Engineer: The target is a bacterial tRNA (guanine-N(7)-)-methyltransferase: MFDPEIPASRPGPWDWADLFGRSAAVELELGFGKGRFLLESARAQPATDFVGVELSRKWFRDAKRRMQKHEDCPENLRIVCAEAMDLLARKVPDASLAALHVYHPDPWPKRRHHKRRLLGPRFLAEATRAIAPGGELRVTTDHAGYAARIAALLAAPPGFAAMDWPADALPNTHFEAKYRLEGRPIHRFRLRREES

The starting nanobody, numbered sequentially along its chain, is: QVQLQESGGGLVQPGGSLRLSCAASGSISGIHYMGWYRQDPGKGRELVALIERGGTITYAGSVKGRFTISRDNAKNTVYLEMSSLKPEDTAVYYCNAAKSSSTGSMRFFWGQGTQVTVSS

A model of the two together, with the target as the first chain:
Amino acid sequence: MFDPEIPASRPGPWDWADLFGRSAAVELELGFGKGRFLLESARAQPATDFVGVELSRKWFRDAKRRMQKHEDCPENLRIVCAEAMDLLARKVPDASLAALHVYHPDPWPKRRHHKRRLLGPRFLAEATRAIAPGGELRVTTDHAGYAARIAALLAAPPGFAAMDWPADALPNTHFEAKYRLEGRPIHRFRLRREES
Amino acid sequence: QVQLQESGGGLVQPGGSLRLSCAASGSISGIHYMGWYRQDPGKGRELVALIERGGTITYAGSVKGRFTISRDNAKNTVYLEMSSLKPEDTAVYYCNAAKSSSTGSMRFFWGQGTQVTVSS
């Protein structure tokens, strides 16, 4: 049975080709939750490598069990139980990601908890470092207050250009499916790392 | 389409004051925030101040206590009151708005910019 787990103790920076046993485009999801996006993406795009990080040990174990069920875990998928910024800052090599995905991050709505928010200036600096030229940053949230803060962060980031997110490219996450059925607005950000 | 019209820039001495205005028109329902960015030549645009639909205000640390953002919802206009101006406040100031498309994709709209010059 294939085990997609990378130990969080593995020292960085990582070498993607060594981890996956091939050279391919690599996409990373921060906070993969139930793992729906990762699993479906890895299956749909076998020539691309996918990595996910999840802080919650319970969510991580549950998602890993679902990925391994029926002996059909895709071998182009890796997962890590770790803190997202630590992984991004210490493990992910410079200019190594074709896409960085952040879907429905915890909004921490009380002001005293805003330090816990993943998306901020430090995140943008690390994303700029980690995303390869021509690669993308993709973010969604249903929280209007956090959406406004993310919009302010991402309105004119150096080295990125904003892009439309067409309906046929929408991510298939547990939260996307749930919120679409409930008719809840979802705010989406798509940016491309400029080539020069 | 959201159109943004800035006014109020100019030349002012250090310690002086200016008031910038930005009127929004067009398809303005659903704007999440309006605010101000500024840009030095050869650098990226940086946030100065924003006001969210719900009224929450954010300032850049470098202007906090000297600049005040306010909103007139009846006119769909935001203002930036700038006081105690310093030479380092010299920049092109851009009005900015963020609004989701029908698919939820965040769109950013910008004014043409207004020059603020703080010089003795």

Analyst: All structures here are computed, and each change in binding reflects how a structure prediction model scores the interface, not a measurement.

Engineer: What do the binder swaps Y33->A and M106->Y do? In CDR1, Y33 lies against target A148, A151 and A152 and hydrogen-bonds to A151's backbone. In CDR3, M106 touches target A151, H187 and F189, with a backbone bond to R188.

Analyst: Predicted affinity falls. Y106 keeps those contacts and hydrogen-bonds to target H187, while binder S100 loses its bond there. A33 makes no lasting contact, so uncovering the target's helical alanines may be the cost.

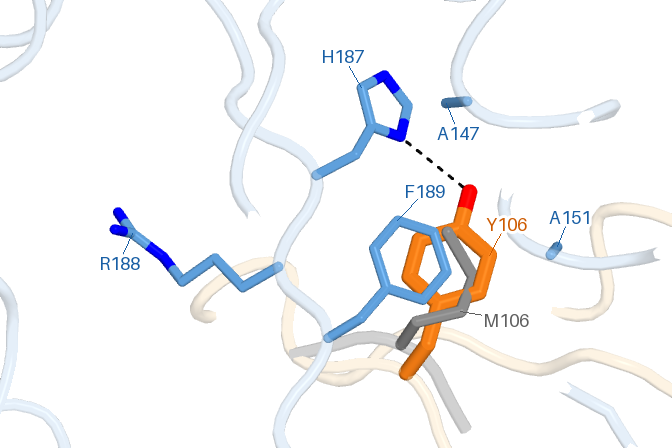
M106->Y beside target A151, H187 and F189, with the old side chain gray, the new one orange and target residues blue. Here and below, any dashes link polar atoms that lie close in one sampled model; the description keeps to bonds found in a majority of the models.

Engineer: What about H32->I, Y33->K, T58->Q and F108->Y? Binder H32 and T58 hydrogen-bond to target H187 and R149 respectively, Y33 covers the alanines, and F108 in CDR3 sits against target A151, L154, A155 and F189.

Analyst: The predicted effect is strongly negative. The model cannot place this variant reliably, so there are no contacts to interpret and no single swap to blame.

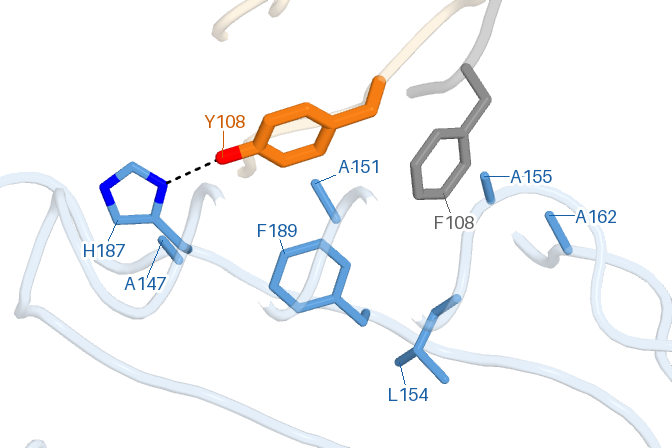
F108->Y near target A151, L154, A155 and F189.

Engineer: And E52->H with G104->W? E52 in CDR2 touches target A148 and forms a salt bridge with R149, while binder G104 pairs backbones with target R188.

Analyst: This is expected to reduce affinity sharply, and no trustworthy binding position emerges. Histidine gives up the negative charge and tryptophan may crowd the backbone pairing, but both explanations are conjecture.

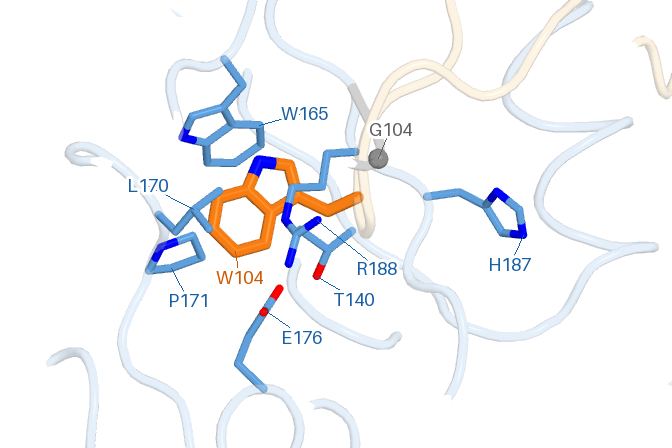
G104->W, laid onto the earlier design's pose, near target W165, H187 and R188.

Engineer: How do H32->N and T56->I fare? Binder H32 rests on target H187 and hydrogen-bonds to it, while T56 in CDR2 only grazes target R149.

Analyst: The variant is inferior by the score. N32 hardly reaches H187, I56 finds no stable partner, and binder Y33 loses its hydrogen bond. Weaker support from CDR1 is a plausible cause.

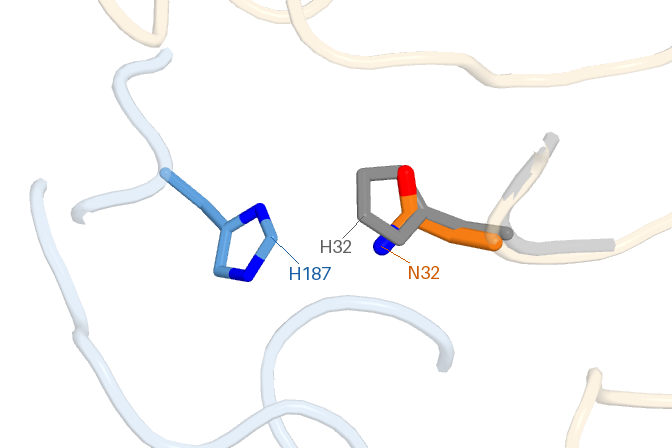
H32->N beside target H187.

Engineer: Suppose H32->Q comes with F108->I, changing the binder's contacts with target H187 and the hydrophobic patch around L154 and F189?

Analyst: Predicted affinity drops steeply, and the binding arrangement is uncertain. Isoleucine may cover that patch less well than a flat ring, though the swaps cannot be separated.

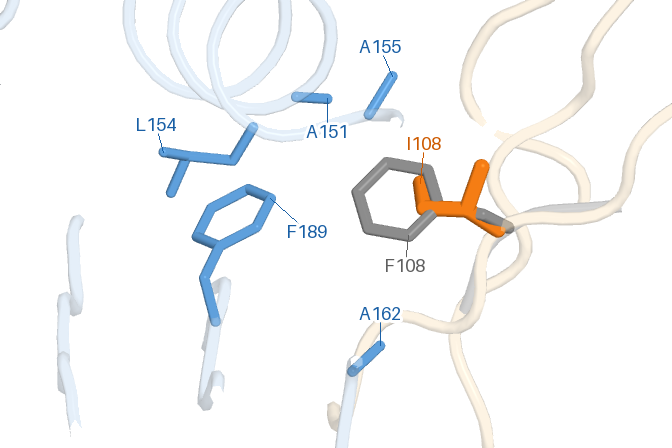
F108->I near target L154, A155 and F189.

Engineer: What happens with S105->N and M106->V? Binder S105 hydrogen-bonds to the backbone of target W165, and M106 lies on A151, H187 and F189.

Analyst: The predicted effect is positive, and this becomes the current lead. N105 keeps the bond and also nestles against target D164 and W165. V106 gives up A151 but holds its other contacts. Binder H32 replaces Y33 on target A148, and F108 reaches A162. Asparagine's extra reach may help, although neither swap appears alone.

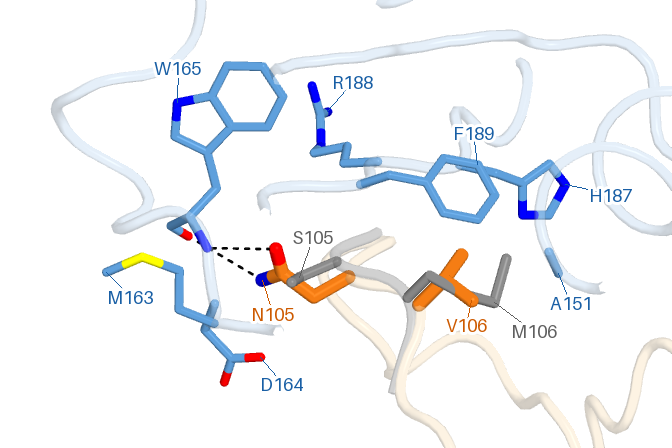
S105->N and M106->V near target D164, W165, H187 and F189.

Engineer: On that lead, what about E52->G and S100->V? Binder E52 has the salt bridge to target R149, and S100 in CDR3 hydrogen-bonds to target H187.

Analyst: It is far inferior by the score. G52 loses contact, V100 touches H187 without bonding, and CDR1 rearranges, with Y33 moving onto target A148 and H187 in place of H32. Removing two polar interactions probably outweighs the new packing.

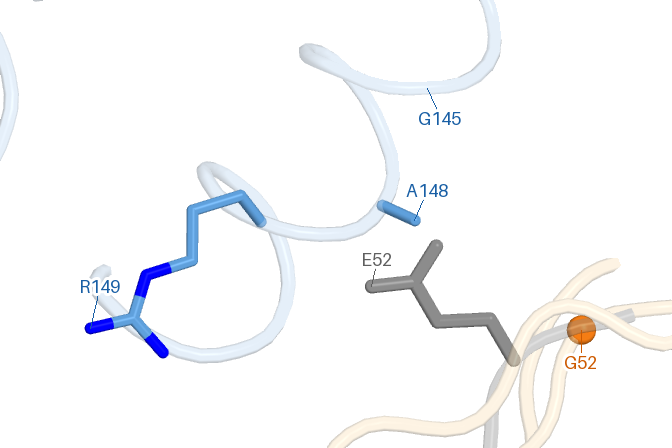
E52->G beside target G145, A148 and R149.

Engineer: And E52->D with N105->S, shortening the binder side chains that meet target R149 and the D164 and W165 pair?

Analyst: Predicted affinity falls a long way. The binder shifts position, neither new residue keeps a contact, and F108 leaves target A162. Serine at 105 is tolerated in the starting design, so I suspect aspartate is too short for the salt bridge, despite having the same charge.

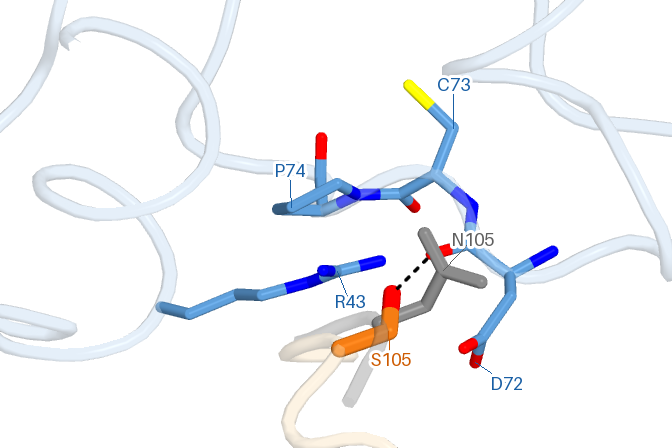
N105->S, with the old binder laid onto the new pose, near target R43, D72, C73 and P74.

Engineer: Consider Y33->N, T58->R, S100->Y and N105->Y. These binder residues meet the target at A151 and A152, at R149, at H187, and at D164 and W165, respectively.

Analyst: The set is expected to reduce affinity greatly, and the model settles on no dependable complex. Arginine might repel target R149, and the tyrosines might crowd their neighbors, but that is chemical guesswork.

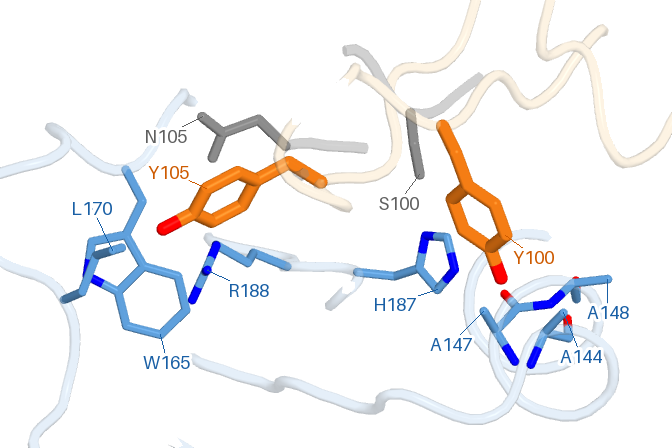
S100->Y and N105->Y, laid onto the earlier design's pose, near target W165, H187 and R188.

Engineer: What do S100->T and V106->M give? Binder S100 hydrogen-bonds to target H187, and V106 sits on H187 and F189.

Analyst: Predicted affinity rises, making this the current lead, with N105 retained. T100 keeps the bond and adds packing against H187. M106 trades H187 for A151, while binder F108 loses target A162. Threonine's methyl group may take over at the histidine while methionine reaches back to the helix.

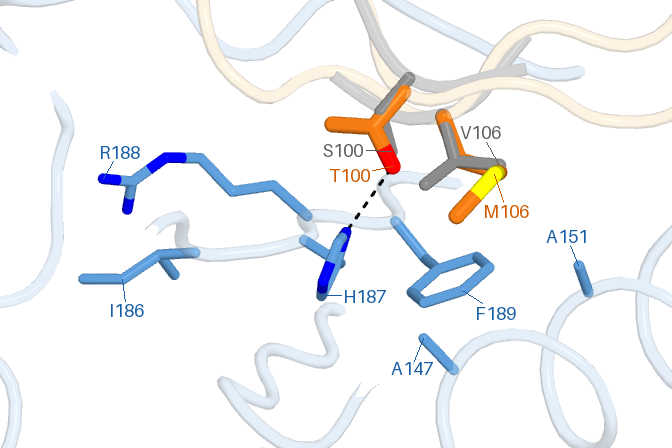
S100->T and V106->M near target A151, H187 and F189.

Engineer: How about Y33->M and A98->V? In this lead, binder Y33 spans target A148, A151 and A152, while A98 in CDR3 just brushes A151.

Analyst: The predicted effect is heavily negative. M33 keeps A148 and A151, and V98 presses on A151, but binder E52 and T58 lose their bonds to target R149, and H32 leaves A148. The swaps may nudge the helix away from CDR2.

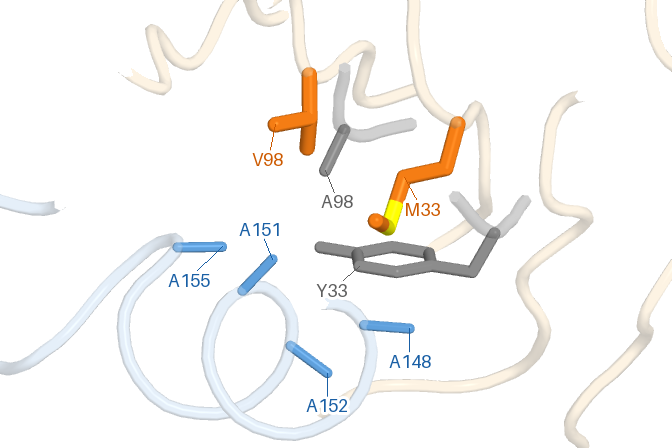
Y33->M and A98->V against target A148, A151 and A152.

Engineer: Take T100->S, S102->E, N105->S and F108->Y. Binder T100 holds target H187, S102 has no regular partner, N105 meets D164 and W165, and F108 covers the hydrophobic patch.

Analyst: That variant is inferior by the score. Both serines keep their hydrogen bonds but lose packing, and E102 stays unengaged. Y108 bonds to the backbone of target A151 yet leaves L154 and F189. Hydrogen bonds alone seem not to replace close packing.

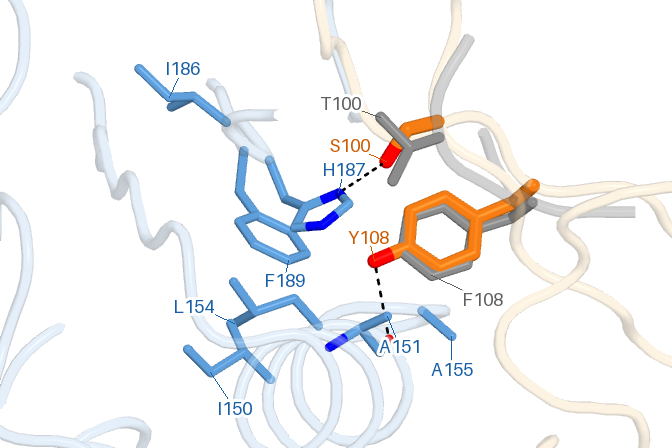
F108->Y and T100->S near target A151, L154, H187 and F189.

Engineer: And G104->N with F108->P? Binder G104 pairs with target R188's backbone, and F108 touches A151, L154, A155 and F189.

Analyst: Predicted affinity falls markedly. N104 preserves the pairing and leans on R188, but P108 retains only A155. Binder M106 gains target A147, while Y37 and T100 lose packing. The exposed hydrophobic patch is the likeliest cause.

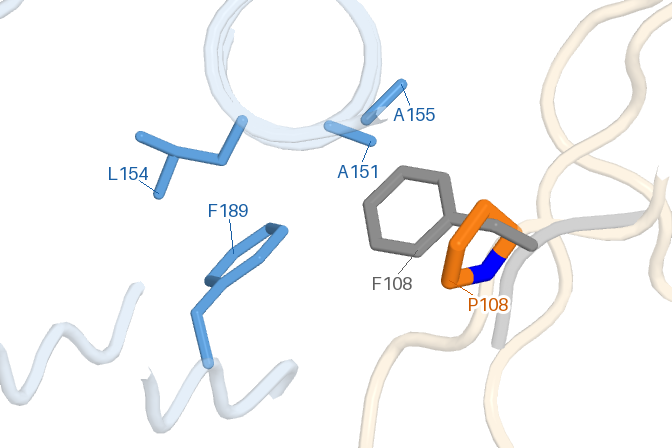
F108->P near target A151, L154, A155 and F189.

Engineer: What if Y33->M comes with T56->S? Binder Y33 covers the three alanines, and in this lead T56 hydrogen-bonds to target R111.

Analyst: It is expected to reduce affinity. M33 misses A148 and S56 scarcely meets R111, although binder H32 gains a bond to target H187. Both M33 variants cover less of the helix, suggesting that tyrosine's broad ring fits better.

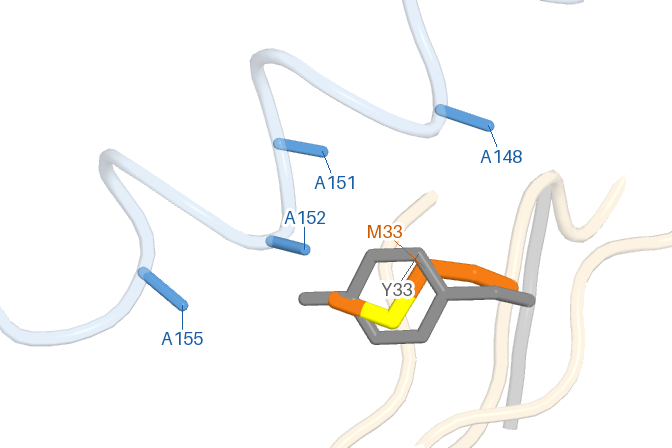
Y33->M beside target A148, A151 and A152.

Engineer: What about T58->S, A98->P, G104->L and F108->N? On the target, T58 bonds to R149, A98 skims A151, G104 pairs with R188, and F108 covers the patch.

Analyst: The variant is much inferior by the score, with no reliable placement. Proline could distort the base of CDR3 and asparagine suits a greasy surface poorly, but the cause is unresolved.

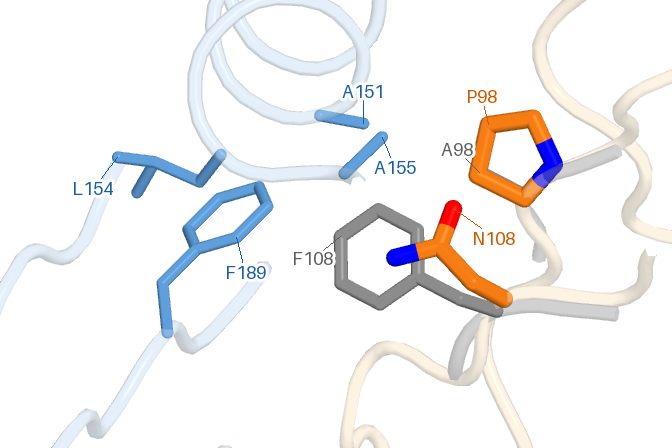
F108->N and A98->P near target A151, L154, A155 and F189.

Engineer: And I31->L, T56->I, R107->K and F108->W? Binder I31 in CDR1 has no consistent contact, T56 bonds to target R111, R107 forms a salt bridge with target D164, and F108 sits on the patch.

Analyst: This is expected to enhance affinity, and it becomes the current lead. L31 stays unengaged, I56 rests against R111, and K107 keeps the salt bridge. W108 retains phenylalanine's contacts, adds target A162 and hydrogen-bonds to A151's backbone. Its larger ring with an NH donor plausibly explains the gain, though no variant isolates it.

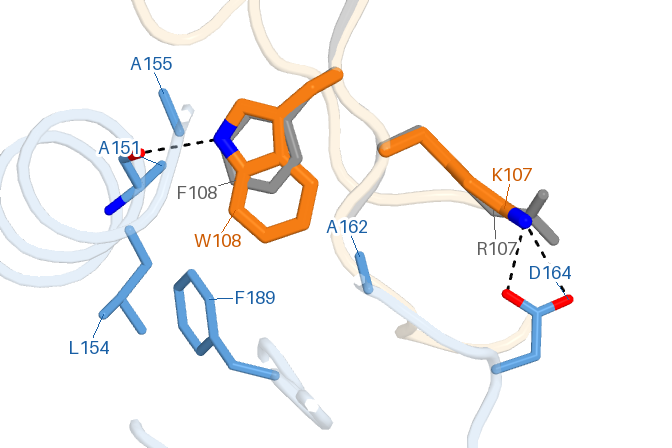
F108->W and R107->K near target L154, A162, D164 and F189.

Engineer: Which design is best overall, then?

Analyst: That one, which is far superior to the start by the score and has a confidently predicted interface. It carries I31->L, T56->I, S100->T, S105->N, R107->K and F108->W: QVQLQESGGGLVQPGGSLRLSCAASGSISGLHYMGWYRQDPGKGRELVALIERGGIITYAGSVKGRFTISRDNAKNTVYLEMSSLKPEDTAVYYCNAAKTSSTGNMKWFWGQGTQVTVSS

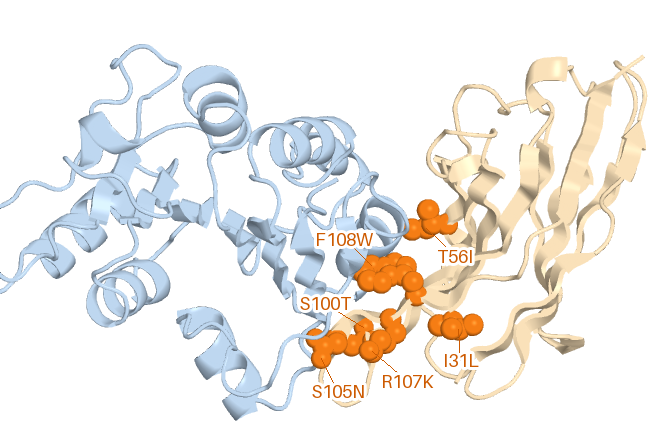
The whole final complex, with the target pale blue, the binder pale orange and side chains that differ from the start as orange spheres.

Engineer: What does this target want from a binder?

Analyst: The predictions favor broad rings over its alanine-rich helix: binder Y33 on A151 and A152, and W108 extending to L154, A162 and F189, supported by H32 and framework Y37 and W110. They favor glutamate at binder 52, with T58, facing target R149, and a positive side chain at 107 facing D164.

Along the target's strand, binder G104 and M106 pair backbones with R188, and position 106 takes a hydrophobic side chain against F189. Modest polar residues that both bond and pack suit binder 100 and 105, with threonine on target H187 and asparagine on W165.

The predictions argue against replacing Y33, shortening or neutralizing E52, enlarging G104, or putting a small or aliphatic residue at 108. Since every variant combines swaps, each single-position preference remains an inference.